# Mutating a nanobody against a DUF2218 domain-containing protein

The target is a DUF2218 domain-containing protein from *Halopseudomonas*, possibly a single domain of it.

Target sequence: MPQSNATVQTLHGSAYISRLCKHWSHRFDVTLTADEGRIDFGDSKHCVLQALPDGISMEIHAPDQESLESLERVVVDHLLRMAKHDKPSDAVWTRR

Starting nanobody sequence: QVQLVESGGGLVQAGGSLRLSCAASGSISSINSFGWYRQAPGKERELVAAIDSDGDTDYADSVKGRFTISRDNAKNTVYLQMNSLKPEDTAVYYCNFIQFVYLGGEYTLTKYWGKGTPVTVSS

This is the structural model for those sequences.
């Protein structure tokens, strides 16, 4: 199954992850811990976000390459909407 | 636990307006979101609008520009202002409340549903 990983720099990782999970809670299945969020988009697509001291680690799974690339854009776009106090660094995706 | 009290449904002529309300009471967490869903006869329940505890909103395409979701955090109450109503908006409307409660190192997501309030739009 295609997978993609990226990290962005921010000092507000946990706050942004929790806001993202809250935002998507009506549309998708979501789980949240103090420093990790998981969103299940259905159709064999999901994202795991992990808070790091200086950033957010993101891991995305999708059934094919086109769905993977689309989900990368969707996740980054929405993460940036949650980023009300700083601008996280650009995401550089490493695909498998 | 959380209890939901809905009000505001009814019968209205096309082009008219209605305002739905849903009040949540009980043990309310700071990480939460209200949603309005609707279900017409023979159709699946669909999300109409949502608003989270930070005030971020989301709308179904079919209602953008006509419906406005808002909330009063002091009263833990969500509102749906429905303007320019069409017969296609006829459905039972359900309040949904989702909250994240921290327990044992993780958040437990709990969902609560209202009993539903019928809205009929006559042509």
């Amino acid at each position: 199954m295609p997978q993609s990983n990226a990290t962005v720099q921010t000092l507000h990782g946990s706050a942004y992850i929790s806001r993202l999970c809250k935002h998507w809670s009506h549309r998708f299945d979501v789980t949240l811990t103090a420093d990790e969020g998981r969103i299940d988009f259905g159709d064999s697509k999901h994202c795991v976000l992990q808070a790091l001291p200086d950033g957010i680690s993101m891991e995305i799974h999708a059934p094919d390459q086109e769905s993977l690339e689309s989900l990368e854009r969707v996740v980054v776009d929405h993460l940036l909407r949650m980023a009300k106090h700083d601008k996280p660094s650009d995401a550089v995706w490493t695909r498998r | 636990q959380v209890q939901l009290v809905e009000s505001g449904g009814g019968l209205v002529q096309a082009g008219g307006s209605l305002r739905l309300s849903c009040a949540a009471s009980g043990s309310i967490s700071s990480i939460n979101s209200f949603g309005w869903y609707r279900q017409a006869p023979g159709k699946e329940r669909e999300l109409v609008a949502a608003i989270d505890s930070d005030g971020d909103t989301d709308y179904a395409d079919s209602v953008k520009g006509r419906f406005t979701i808002s909330r009063d955090n002091a009263k833990n109450t969500v509102y749906l202002q429905m303007n320019s109503l069409k017969p296609e908006d006829t459905a039972v409307y359900y309040c949904n409340f989702i909250q994240f409660v921290y327990l044992g190192g993780e958040y437990t997501l709990t969902k609560y549903w209202g009993k539903g309030t019928p809205v009929t739009v006559s042509s």

The structures and binding effects below are all computed, not measured, so experiments could tell a different story.

## E106R

The starting nanobody is the first reference; any mutant predicted to beat it takes over that role. E106 sits in CDR3, and this mutation swaps a negative side chain for a positive one. After E106R, does the binder bind the target more or less avidly?

Result: Apparently neither; predicted binding looks unchanged, and the reference stays as it is. Both E106 and R106 pack against the target's T33. Elsewhere, the binder's Y37 loses a hydrogen bond to the side chain of the target's H26. T33 carries no charge, which may be why reversing the charge matters little here.

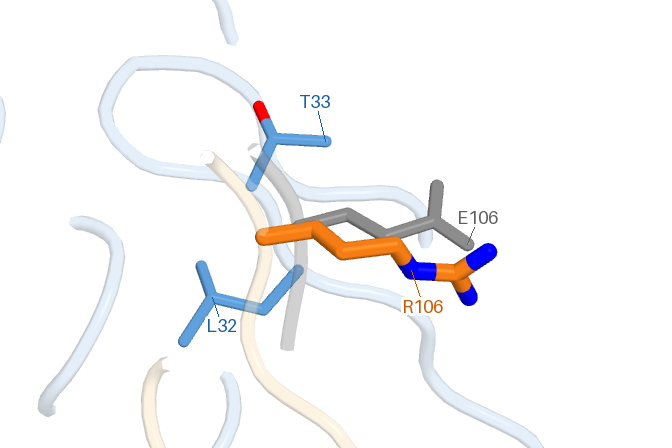
Close-up of E106R near the target's L32 and T33, with the old side chain gray, the new one orange and the target's residues blue. In every panel, a dashed line is a polar contact in that particular model; the text follows the consensus of the predictions, so the two can differ.

## D54E

D54 lies in CDR2. Glutamate keeps its negative charge but is one carbon longer. Can you tell me, please, whether binding to the target gets worse or better with the D54E variant?

Result: Worse, most likely, so D54 stays. In the reference, D54 forms salt bridges with the target's R19 and K22. The model gives no dependable placement for E54, so its contacts can't be read. Since the charge is the same, the extra length is the likelier problem.

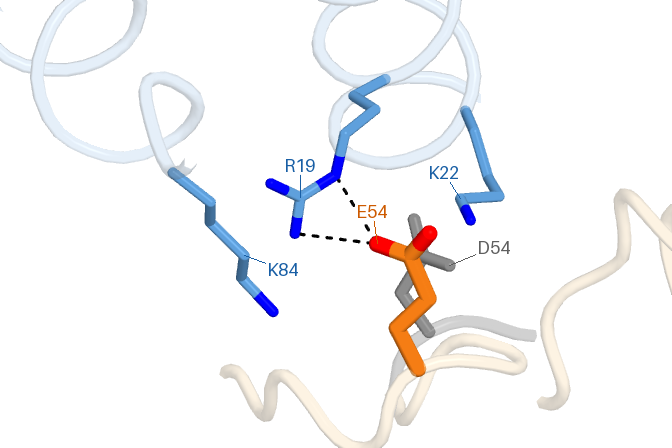
Close-up of D54E near the target's R19, K22 and K84.

## F100W

F100 is a CDR3 residue, and tryptophan replaces one aromatic side chain with a larger one. How would binding to the target shift if the binder took on F100W?

Result: It would likely weaken, and the reference keeps F100. That phenylalanine packs against four target residues: K22, S25, V30 and L32. The mutant's interface isn't modelled reliably enough to show what W100 does instead. One plausible reading is that the bulkier ring system doesn't fit a space that phenylalanine fills.

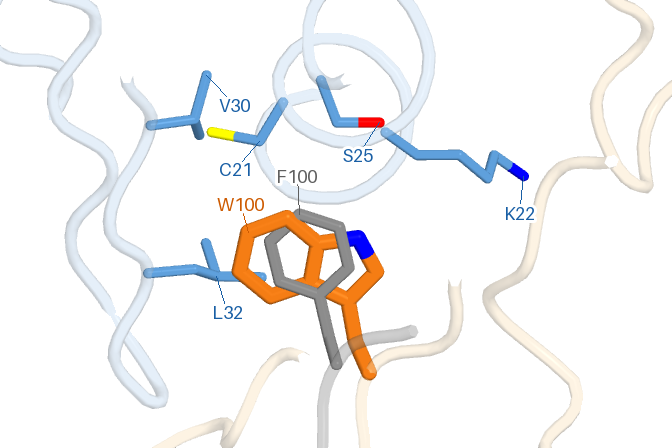
Close-up of F100W near the target's C21, K22, S25, V30 and L32.

## Y102W + Y107N

Both positions are in CDR3. One mutation enlarges an aromatic side chain; the other replaces an aromatic with a small polar one. Does Y102W + Y107N compromise recognition of the target?

Result: Yes, recognition is predicted to be compromised, and neither mutation is kept. In the reference, Y102 packs against the target's A34. Y107 packs against L32 and T33, and its backbone hydrogen-bonds with the backbone of L32. The mutant's placement is too uncertain to compare. Losing the ring at 107 may hurt, but the two mutations come together, so neither can be blamed alone.

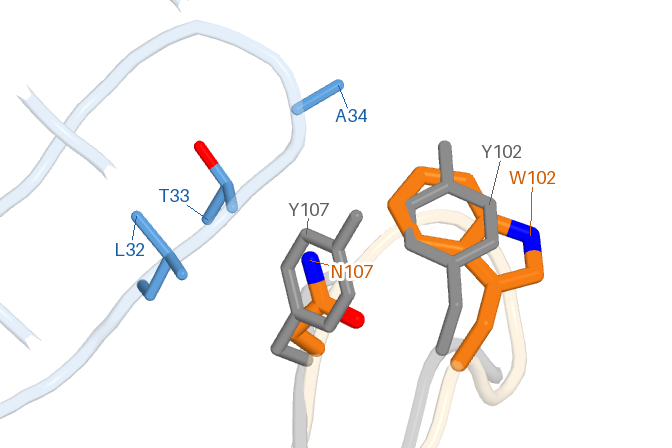
Close-up of Y102W and Y107N near the target's L32, T33 and A34.

## S33E

S33 is a small polar residue in CDR1. Glutamate is larger and negatively charged. Is binding gained or reduced with S33E?

Result: Reduced, according to the prediction, so S33 remains. Serine packs against the target's H26 and hydrogen-bonds to it through both its side chain and its backbone. For E33, the model offers no trustworthy arrangement. A longer, charged side chain may simply be too big for a spot where serine sits so close to the histidine.

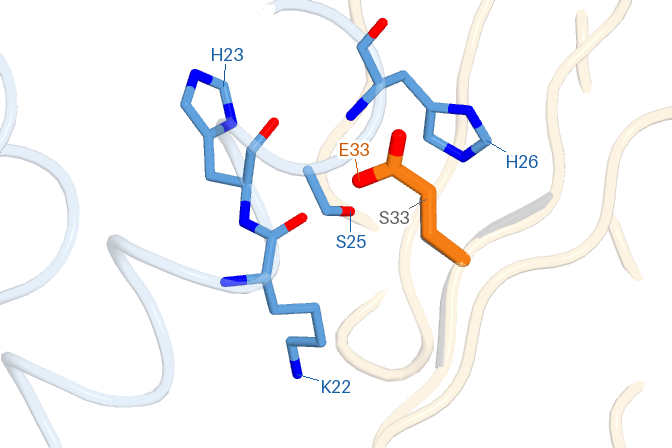
Close-up of S33E, laid onto the earlier design's pose, near the target's K22, H23, S25 and H26.

## I98N

I98 is in CDR3, and this mutation exchanges a greasy side chain for a polar one. After I98N, does the binder bind the target more or less avidly?

Result: Apparently neither; predicted binding holds level, and the reference keeps I98. Isoleucine packs against the target's S25 and H26. Asparagine still packs against H26 and adds hydrogen bonds to H26 and to both the side chain and backbone of S25. Meanwhile, the binder's Y37 loses a hydrogen bond to H26's side chain, and N96 no longer packs there. The new polar contacts probably offset the lost greasy ones.

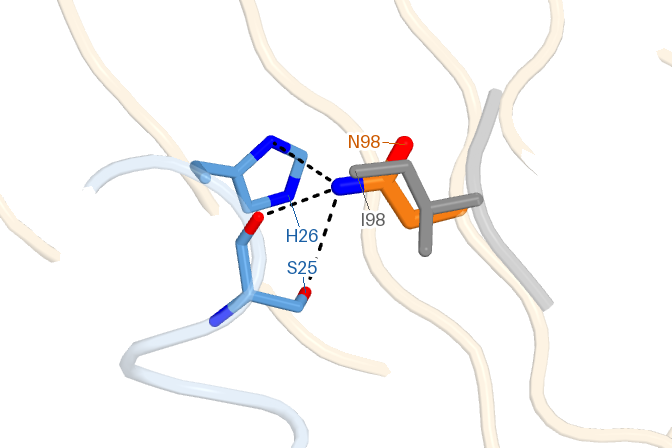
Close-up of I98N near the target's S25 and H26.

## I31F

I31 belongs to CDR1. Phenylalanine is also hydrophobic, but larger and aromatic. Can you tell me, please, whether binding to the target gets worse or better with the I31F variant?

Result: Better, most likely, so F31 is carried forward in a new reference. Isoleucine packs only against the target's K22, whereas phenylalanine packs against S18, K22 and L32. Its larger surface probably accounts for the wider contact. The gain comes even though Y37 loses a hydrogen bond to H26's side chain.

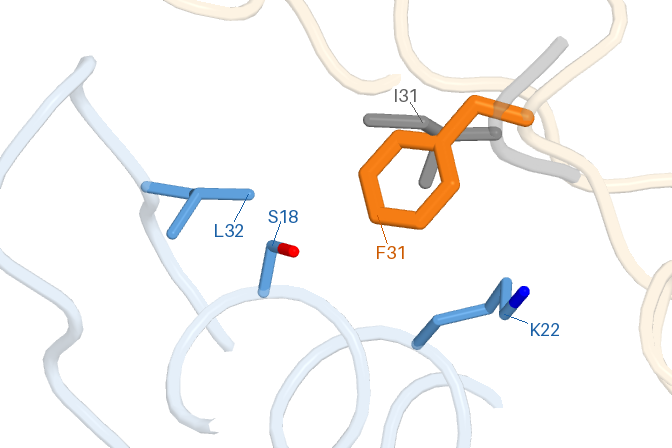
Close-up of I31F near the target's S18, K22 and L32.

## D52T

D52 is in CDR2, and threonine removes its negative charge. How would binding to the target shift if the binder took on D52T?

Result: It would probably strengthen, and T52 joins F31 in the reference. D52 packs against the target's K22 without forming a salt bridge; T52 packs against both K22 and H23. The neighboring D54 does lose its salt bridge with R19. Perhaps the charge at 52 was contributing little, leaving room for a neutral side chain with broader contact.

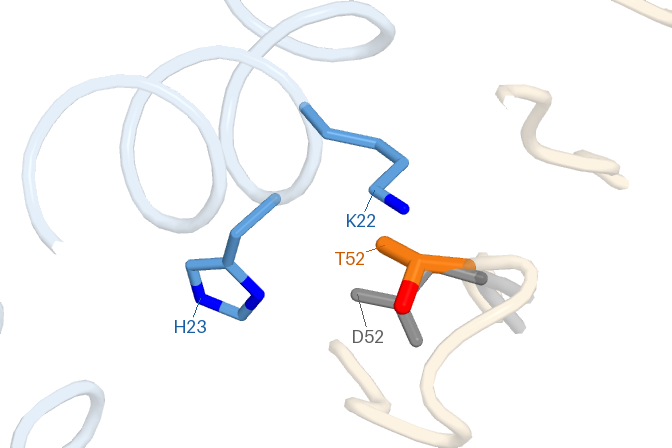
Close-up of D52T near the target's K22 and H23.

## E106R, with F31 and T52 in place

This is the same CDR3 charge reversal as before, now made in the updated reference. Does E106R compromise recognition of the target?

Result: No, recognition is predicted to improve, and R106 is carried forward. The contacts don't explain why: E106 and R106 alike make only marginal contact with the target's L32 and T33. What the two tests do show is that a mutation's predicted effect can depend on the rest of the binder.

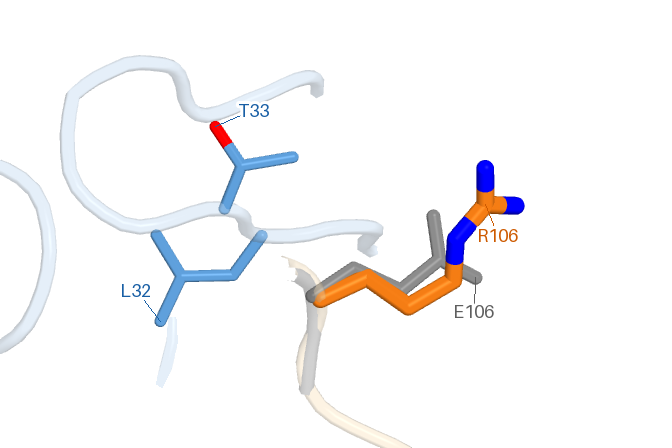
Close-up of E106R near the target's L32 and T33.

## L109I

L109 is in CDR3. Leucine and isoleucine are equally greasy and differ only in shape. Is binding gained or reduced with L109I?

Result: Neither; it's predicted to be unchanged, and L109 stays. Leucine just grazes the target's V30, while isoleucine packs against it more firmly. With side chains this similar, a small effect is unsurprising.

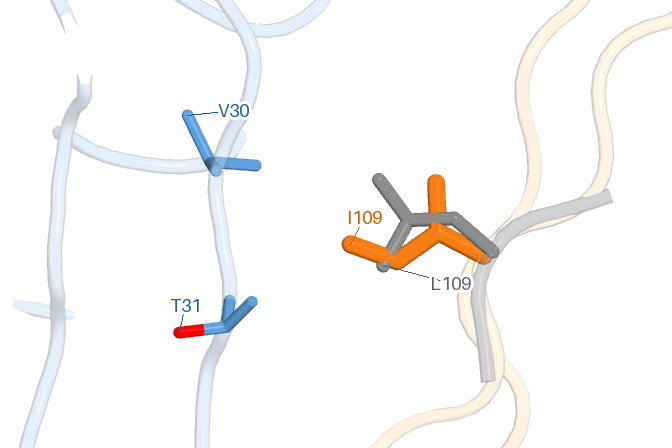
Close-up of L109I near the target's V30 and T31.

## T52W + K111N

T52, in CDR2, becomes a large aromatic, while K111, in CDR3, loses its positive charge. After T52W + K111N, does the binder bind the target more or less avidly?

Result: Less avidly, it seems, so both mutations are dropped. The binder is modelled in a different pose. T52 packs against the target's K22 and H23, but W52 packs against R81, K84 and H85. Position 111 shifts from a slight contact with S25 to a slight one with T94. Tryptophan's bulk may be what displaces the binder, though the pairing leaves this unproven.

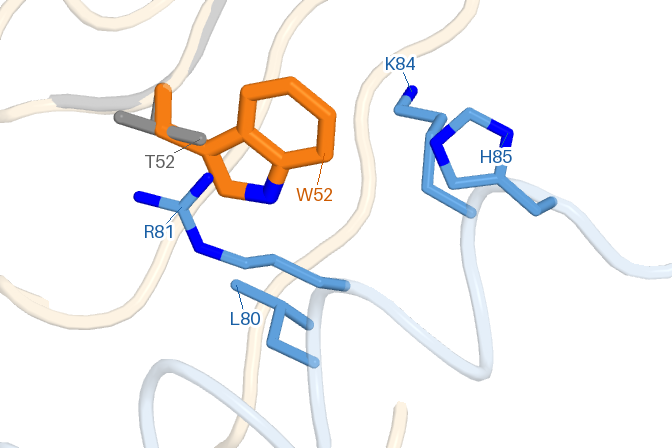
Close-up of T52W, with the old binder laid onto the new pose, near the target's L80, R81, K84 and H85.

## T52G

Here T52 goes the other way in size, to glycine, which has no side chain beyond a hydrogen. Can you tell me, please, whether binding to the target gets worse or better with the T52G variant?

Result: Worse, most likely, and T52 is retained. Glycine keeps only a faint contact with the target's K22 and none with H23. Nearby, D56 trades its salt bridge with R19 and its packing on M82 for a salt bridge with R81 and a hydrogen bond to H23. Those new contacts apparently don't make up for the missing threonine side chain.

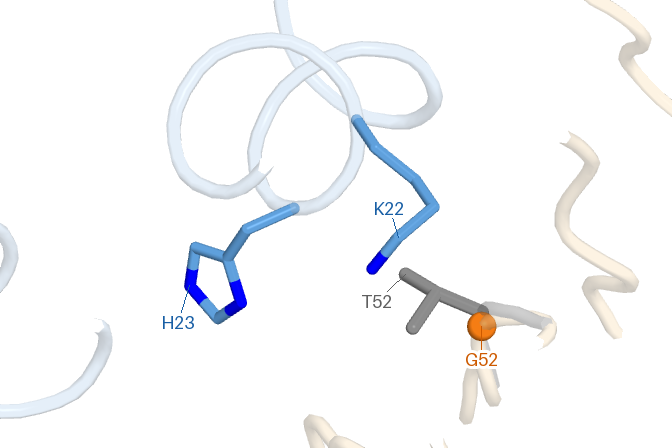
Close-up of T52G near the target's K22 and H23.

## F34M + Q99N

F34 is in CDR1 and Q99 in CDR3. The first mutation replaces an aromatic with a flexible hydrophobic; the second shortens a polar side chain. How would binding to the target shift if the binder took on F34M + Q99N?

Result: It would probably strengthen, and both mutations enter the reference. The contacts don't account for this. F34's backbone hydrogen bond to the target's H26 gives way to a glancing touch from M34, and position 99 has no steady contact either way. S33 also loses its backbone hydrogen bond to H26, and N96 its packing there. The credit can't be divided between the two mutations.

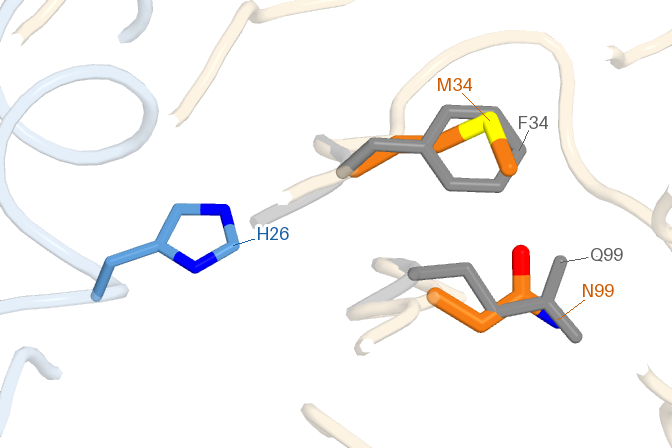
Close-up of F34M and Q99N near the target's H26.

## T108I

T108 is in CDR3, and isoleucine makes it more hydrophobic. Does T108I compromise recognition of the target?

Result: No, recognition is predicted to be unaffected, and T108 stays. Neither side chain has a steady contact with the target, which fits the lack of change.

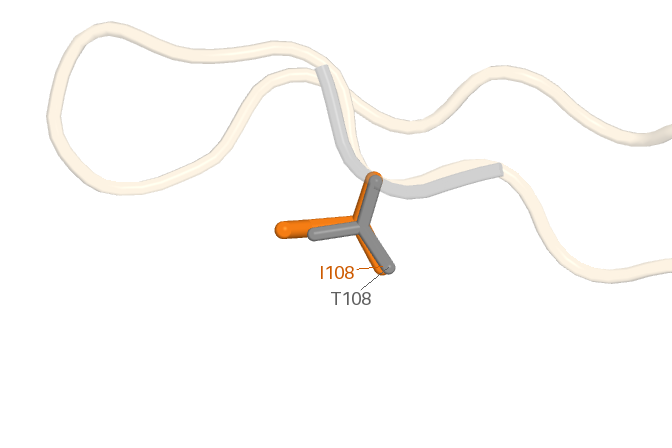
Close-up of T108I, where no target residue is close enough to be drawn.

## S53D + D56I

Both positions are in CDR2. One gains a negative charge and the other gives one up. Is binding gained or reduced with S53D + D56I?

Result: Neither; it's predicted to be unchanged, so the reference keeps S53 and D56. S53 hydrogen-bonds to the target's K22, while D53 forms a salt bridge with it. D56 loses its salt bridge with R19 and its packing on M82; I56 packs against H23 instead. D54 now forms a salt bridge with R19, so the charge lost at 56 may be compensated nearby.

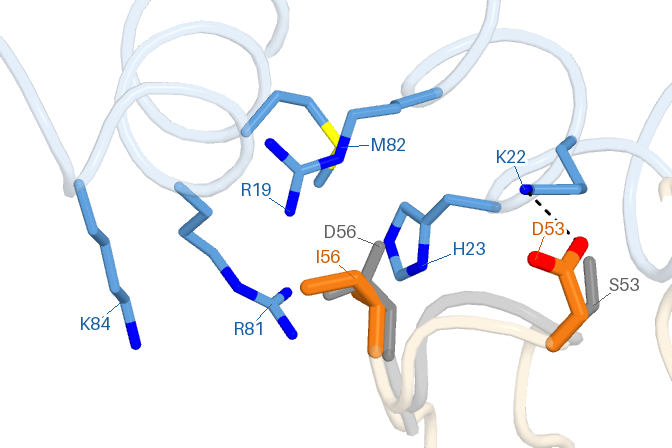
Close-up of S53D and D56I near the target's R19, K22, H23, R81, M82 and K84.

## S53W

The same CDR2 serine now becomes a large aromatic. After S53W, does the binder bind the target more or less avidly?

Result: Far less avidly, it seems, and S53 stays. The hydrogen bond between S53 and the target's K22 can't be traced in the mutant, whose placement is unreliable. Tryptophan is probably too bulky here, since the much smaller aspartate was tolerated alongside D56I.

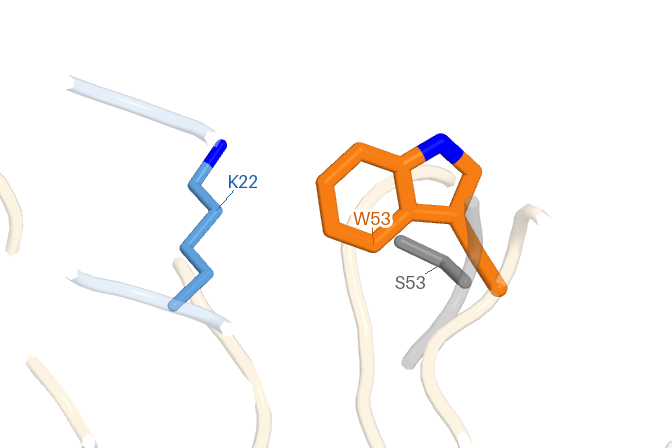
Close-up of S53W near the target's K22.

## The final design

The last reference is the overall best. It carries I31F + F34M + D52T + Q99N + E106R and is predicted to bind far better than the starting nanobody.

Final nanobody sequence: QVQLVESGGGLVQAGGSLRLSCAASGSISSFNSMGWYRQAPGKERELVAAITSDGDTDYADSVKGRFTISRDNAKNTVYLQMNSLKPEDTAVYYCNFINFVYLGGRYTLTKYWGKGTPVTVSS

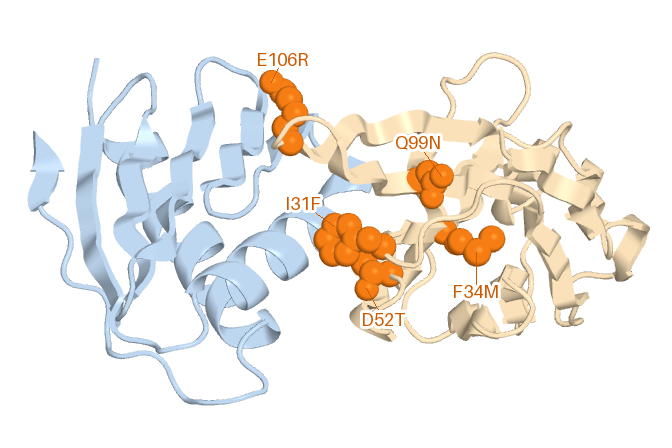
The whole final complex, with the target pale blue, the binder pale orange and the side chains that differ from the start shown as orange spheres.

## What this target wants from a binder

The predictions favor a binder that surrounds the target's H26 and K22 and answers its positive charges. Around H26, S33 should stay small and polar; glutamate there is predicted to hurt. Y37, L47, A50, N96 and I98 also contact this histidine, and position 98 appears to accept either isoleucine or asparagine.

Near K22, position 31 favors a large aromatic, and position 52 a mid-sized, neutral threonine. Glycine at 52 looks too small, and tryptophan looks too large, though it was tested only with K111N. Position 53 favors a small polar residue and should not be tryptophan. F100 is best left alone, as tryptophan is predicted to be worse.

Acids in CDR2 suit the target's basic residues: D54 pairs with K22, D56 with R19 and D58 with R27. Length matters at 54, where glutamate does worse. D56 may be replaceable if D53 supplies a charge nearby. D58 was never varied.

At the CDR3 edge, Y107 pairs with L32 and is worth keeping, although its replacement was tested only alongside Y102W. R106 helps in the improved background but not in the original one, and the benefit of F34M + Q99N can't be assigned to either mutation. Both gains are better treated as predictions to test than as rules.